Side-chain replacements in a minibinder against a PLAT domain-containing protein

The target is a PLAT domain-containing protein from Bacteroidota.

Target sequence: MKKDINFPAVTDVKIAIGKTIDDKGESDWYVYIINNKPIALNTVMIVSNASEEQSGGGRKTSTLRHSIEGLEPNTFAKVERIDPAVFSFYNQFWVSFYIGSELFDKKFTIEPFSEWEIADIEELEMQGKVAD

Starting binder sequence: DELLEELLEIAKDFFEQEQERYPGLTEGYYELMIEQMIEYVGEDDDPDEKFRALMRFLMRFFQWFKNNQ

All structures and binding effects here are computed estimates that await experimental confirmation.

1. The first mutant carries M59V in binder helix 3, where methionine lies against target T43, M45, S96, F97, Y98 and L103. With this replacement, affinity is expected to stay about level, so the starting design remains the incumbent, the best design so far. Valine reaches the same residues, suggesting that a long side chain is unnecessary here.

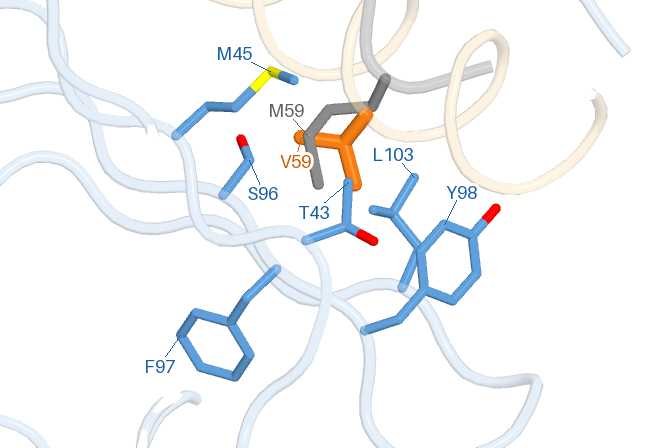
M59V, with the old side chain gray, the new one orange, and target residues including M45, S96 and Y98 blue. The close-ups each come from a single predicted structure, whose polar contacts are dashed; some don't hold up in repeat predictions, and the text doesn't count them.

2. I10Q replaces a helix 1 isoleucine that rests on target V47 and R65. As modeled, it appears to impair binding severely. Glutamine only grazes target T63 and R65, and the binder shifts, probably because a polar amide is a poor partner for target V47.

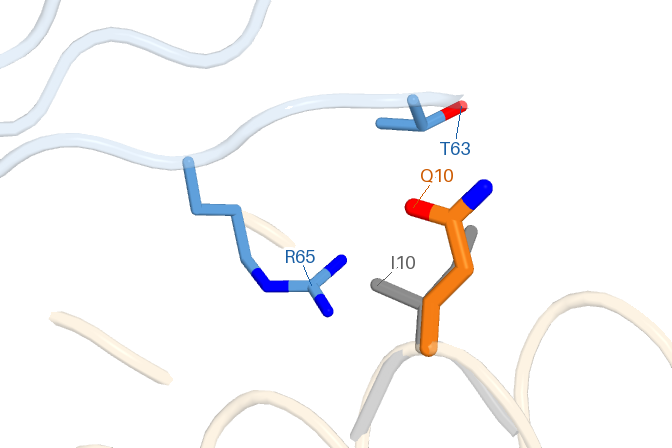
I10Q beside target T63 and R65, with the old binder overlaid on the new pose.

3. R52M changes a helix 3 arginine lying against target D105. After it, the binder shows a large predicted loss in affinity relative to the incumbent. Methionine touches target W94, D105, K106 and K107, yet binder Q17 loses a hydrogen bond to the target R65 backbone. Removing a polar group among charged residues may be costly, though the contacts leave the cause unclear.

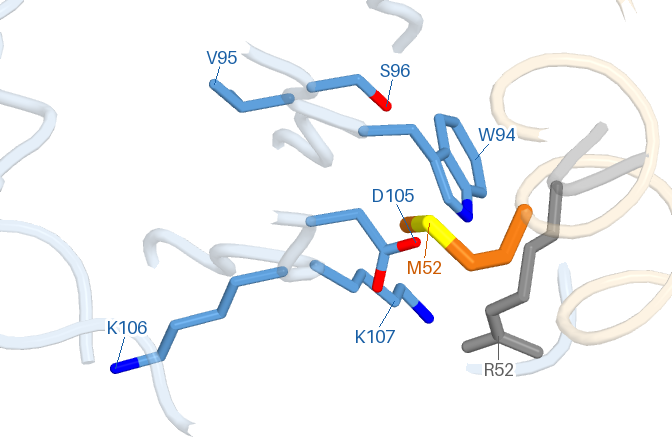
R52M with target W94, D105, K106 and K107.

4. M59H alters the methionine over target S96 and its neighbors, while F62Y alters a helix 3 phenylalanine on target M45. With both, affinity is expected to fall sharply. Histidine hydrogen-bonds to target S96 but leaves F97, and tyrosine stays on target M45. Either polar ring could be hard to bury, and their effects cannot be separated.

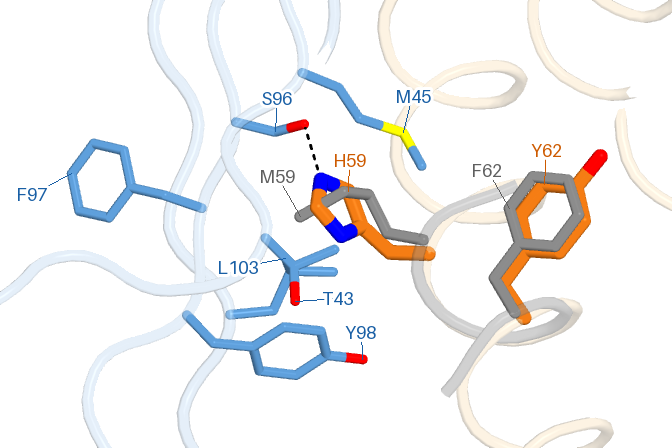
M59H and F62Y with target M45, S96, F97 and Y98.

5. D48L replaces a helix 3 aspartate that touches target W94 and forms a salt bridge with target K107. The modeled replacement appears to weaken binding greatly. No reliable pose emerges, but leucine cannot pair with lysine's charge, which is a plausible cause.

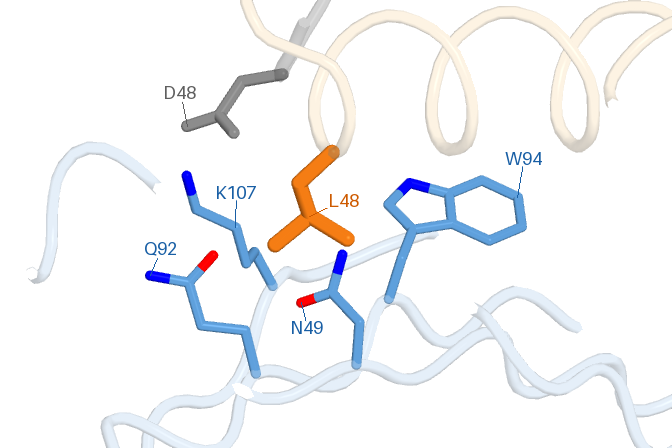
D48L with target N49, Q92, W94 and K107.

6. In helix 3, R56N changes an arginine that contacts target L103 and pairs with D105, and L58P changes a leucine on target M45. After these replacements, predicted affinity lies far below the incumbent's. The binder cannot be placed with confidence. Proline may disrupt the helix, and asparagine cannot preserve the salt bridge.

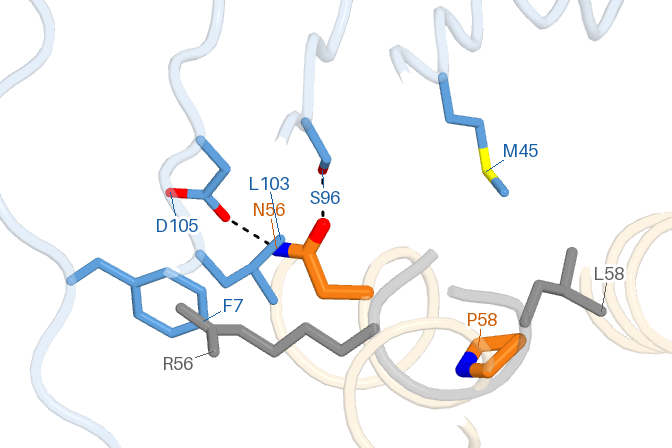
R56N and L58P with target M45, L103 and D105.

7. F14L replaces a helix 1 ring touching target M45, V47, R65, H66 and S67, and F51M replaces a helix 3 ring on target R59 and W94. With this pair, affinity is expected to increase, and both replacements pass into the new incumbent. Leucine retains target M45, R65 and H66, while methionine meets target V47 and W94. Slimmer side chains may let the helices settle better on the target's strands, although neither can be credited alone.

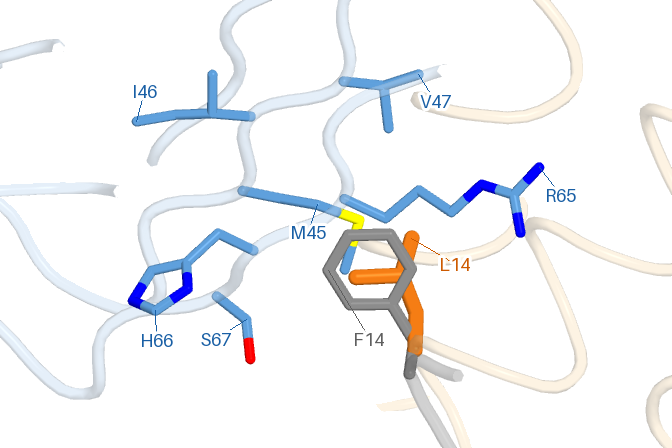
F14L with target M45, V47, R65, H66 and S67.

8. Q36W changes a helix 2 glutamine that brushes target M1, and M59H again changes the methionine over target S96 and F97. In the model, the combination impairs binding severely. Tryptophan finds no lasting contact, and histidine again bonds to target S96 while losing F97. The recurrence suggests that histidine fits poorly, though it is never tested alone.

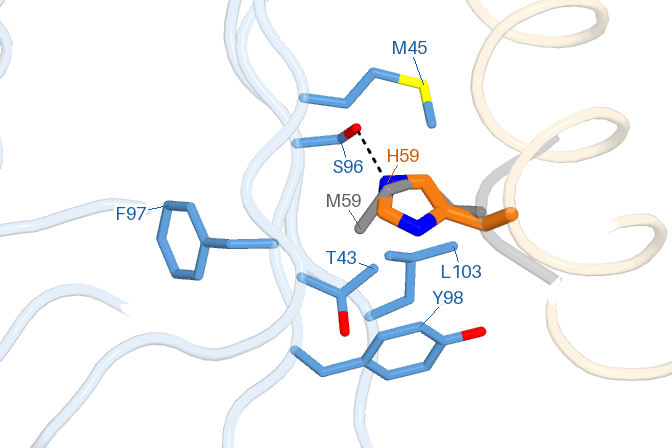
M59H with target T43, S96, F97 and Y98.

9. L14P replaces the leucine on target M45, R65 and H66, and Y22H replaces a loop tyrosine hydrogen-bonded to target E69. The binder then shows a large computed loss in affinity. Proline keeps target M45 and R65, but histidine scarcely reaches E69. A distorted helix 1 and the missing hydrogen bond may both contribute.

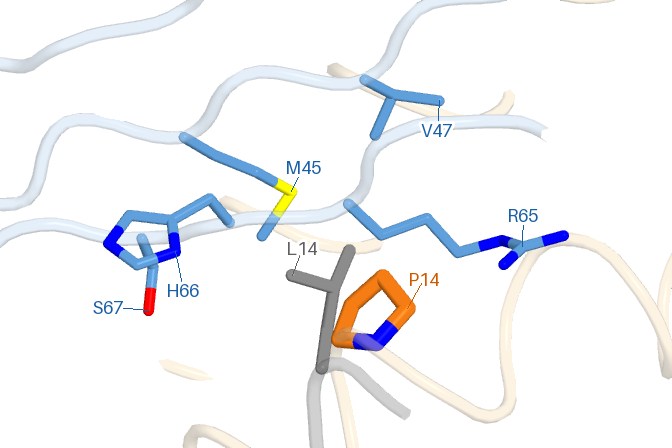
L14P with target M45, R65 and H66.

10. I10W enlarges the residue on target V47 and R65, while Q63N shortens a helix 3 glutamine on target Y98. With these changes, affinity is predicted to drop steeply. Both keep their partners, and tryptophan adds target M45, but binder L14 and Q17 lose contact with target H66. The bulky indole may push helix 1 away from that strand.

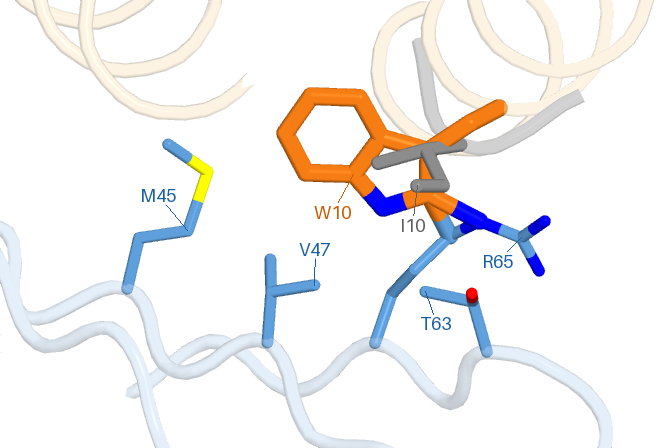
I10W with target M45, V47, T63 and R65.

11. R21M removes a helix 1 arginine that hydrogen-bonds to target S67 and touches I68 and E69. It comes with R52N, at an arginine now only skimming target W94, D105 and K107. Modeled together, they appear to impair binding greatly. No dependable pose results, but methionine's inability to replace the bonds to target S67 is one possible reason.

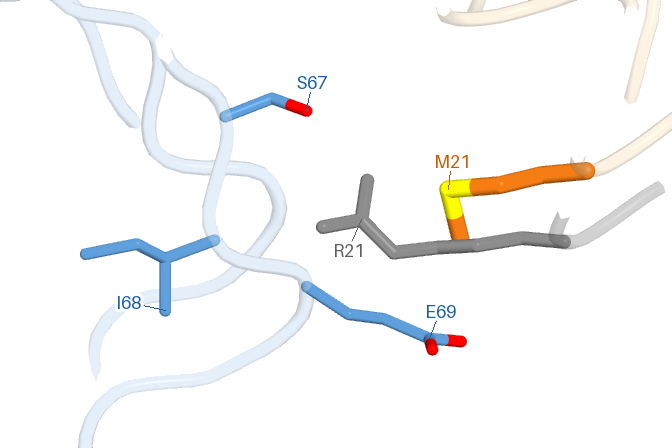
R21M with target S67, I68 and E69.

12. M55R replaces a helix 3 methionine seated among target M45, I46, V47 and W94. After it, the binder shows a large predicted loss against the incumbent. Arginine keeps only W94 of these and pairs with target D105, while the salt bridge from binder D48 to target K107 disappears. The new charge pair apparently cannot repay the lost hydrophobic packing.

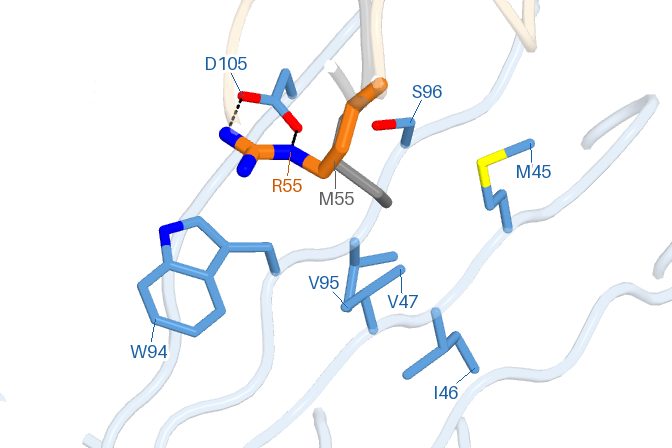
M55R with target M45, V47, W94 and D105.

13. E18D shortens a helix 1 glutamate hydrogen-bonded to target S67, and D48E lengthens the aspartate paired with target K107. With both, affinity is expected to decrease greatly. The pose is too uncertain to interpret. Since both charges are preserved, side-chain length probably matters at one or both sites.

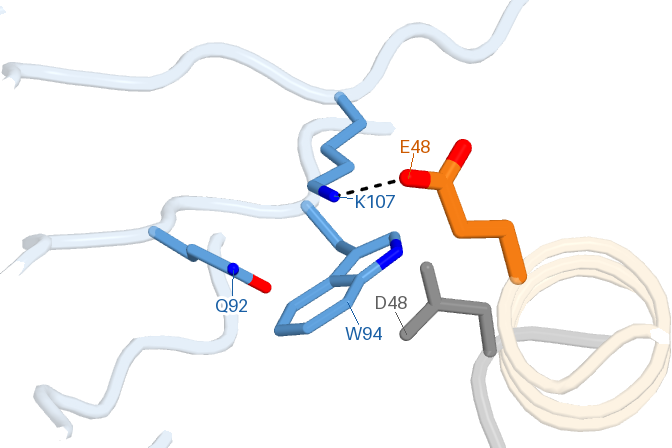
D48E with target Q92, W94 and K107.

14. I10S puts serine in place of the isoleucine on target V47 and R65. As modeled, it appears to impair binding. Serine touches and hydrogen-bonds to target R65 but leaves V47. As with glutamine, the likely cost is the lost nonpolar contact.

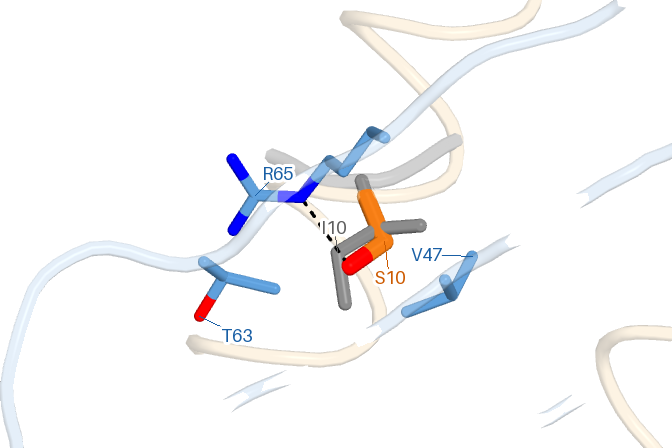
I10S with target V47, T63 and R65.

15. R52Q changes the arginine that skims target W94, D105 and K107, and M59V shortens the methionine spanning target M45, S96 and their neighbors. Afterward, the binder shows rough parity with the incumbent in predicted affinity, and neither replacement is kept. Glutamine grazes target W94 and D105, while valine holds target T43, S96, Y98 and L103. Binder position 52 thus seems not to require a charge in this setting.

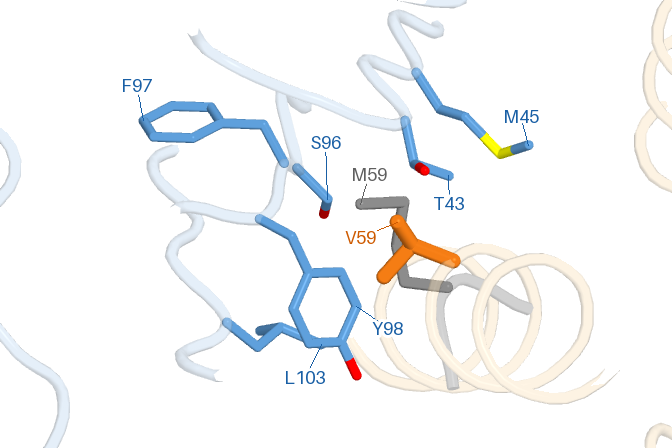
M59V with target T43, S96, Y98 and L103.

16. In helix 3, R56L replaces the arginine that touches target F7 and L103 and pairs with D105, and K66L replaces a lysine hydrogen-bonded to target T43. With the two leucines, affinity is expected to fall sharply. Binder L56 retains only target F7, and binder L66 has no stable partner. Either lost polar interaction could be responsible.

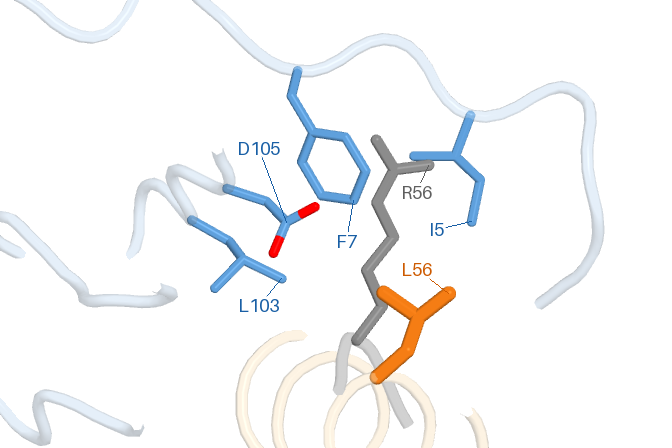
R56L with target I5, F7, L103 and D105.

17. Y40D replaces a helix 2 tyrosine on target M1 and K2, and L58F enlarges the leucine on target M45. The modeled pair appears to weaken binding. Aspartate makes no persistent contact, whereas phenylalanine stays on target M45. The cost may come from lost packing at the target's N-terminus or from accommodating the new ring.

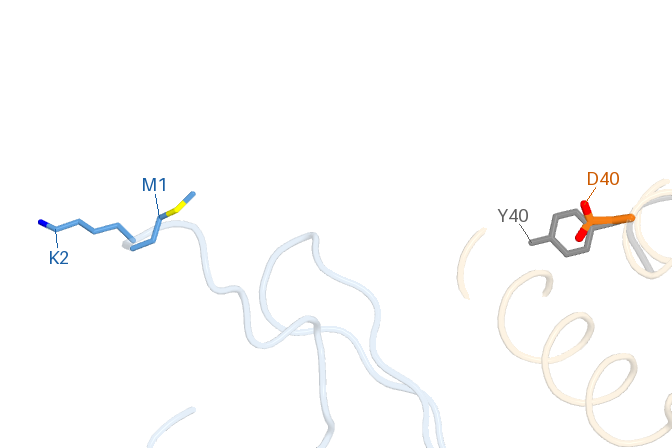
Y40D with target M1 and K2.

18. M51I changes the methionine on target V47 and W94, and R60L changes a helix 3 arginine on target F7. After both, computed affinity roughly matches the incumbent's, and neither is retained. Isoleucine keeps target W94, while leucine only brushes target Y98. The contacts given up seem minor, or are offset by a new one between binder M55 and target V95.

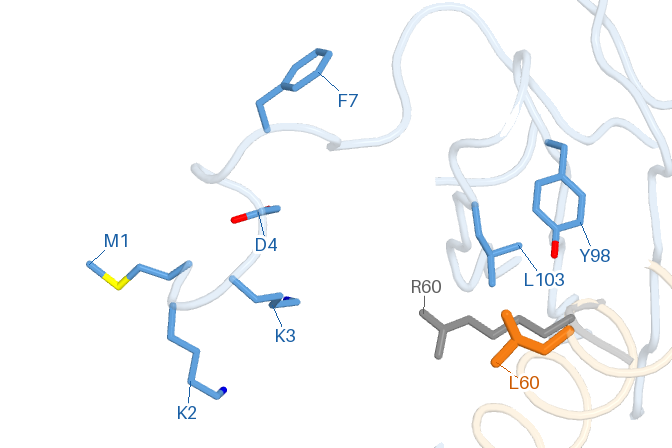
R60L with target F7, Y98 and L103.

19. M59T replaces the methionine on target T43, M45, S96, F97, Y98 and L103. With threonine, affinity is predicted to increase, and this mutant becomes the incumbent. Threonine keeps all those partners except M45 and hydrogen-bonds to target S96. Valine has a similar shape and histidine also bonds to that serine, so the advantage probably lies in combining compactness with a hydrogen bond.

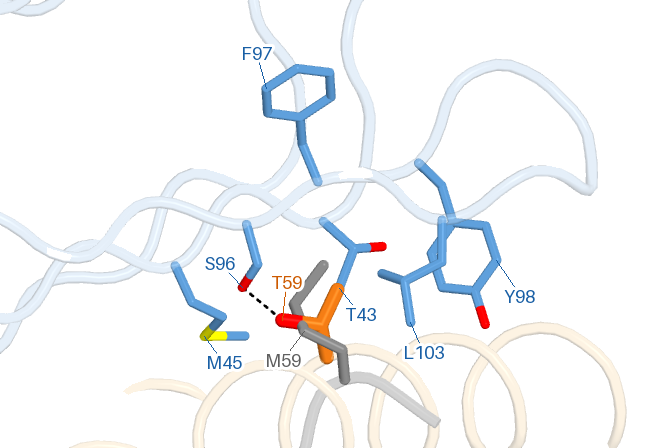
M59T with target T43, S96, F97, Y98 and L103.

The best design overall carries F14L, F51M and M59T. It is predicted to bind far better than the starting design, and its interface is modeled with confidence.

Final binder sequence: DELLEELLEIAKDLFEQEQERYPGLTEGYYELMIEQMIEYVGEDDDPDEKMRALMRFLTRFFQWFKNNQ

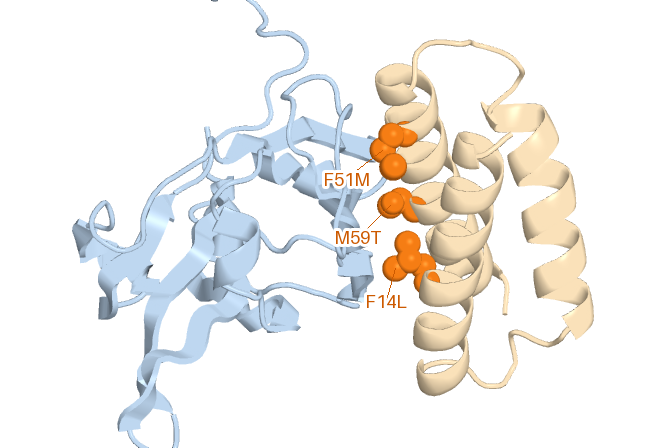
The final complex, with the target pale blue, the binder pale orange, and side chains that differ from the start as orange spheres.

The predictions favor a binder that lays helices 1 and 3 across the target's strands and covers target M45, V47 and W94 with medium-sized hydrophobic side chains. In the binder these are isoleucine at 10, methionine at 55, and leucine at 14 together with methionine at 51, where isoleucine also seems tolerated. At binder position 59 they favor threonine, a compact residue that can hydrogen-bond to target S96.

Around this center, the favored design keeps matched polar partners. Binder D48 pairs with target K107, and binder R56 with target D105. Binder Q17, E18, R21 and Y22 hydrogen-bond along target R65 to E69, and binder Q63 and K66 bond to target T43, although the individual worth of most of these links is untested. Binder position 52 appears to accept arginine or glutamine.

The predictions argue against polar residues at binder position 10, leucine at 48, methionine at 52 and arginine at 55. With less certainty, because the evidence comes from paired replacements, they also disfavor prolines in the contact helices, tryptophan at 10, histidine at 59, aspartate at 40, and removing or resizing the polar side chains that bond to the target.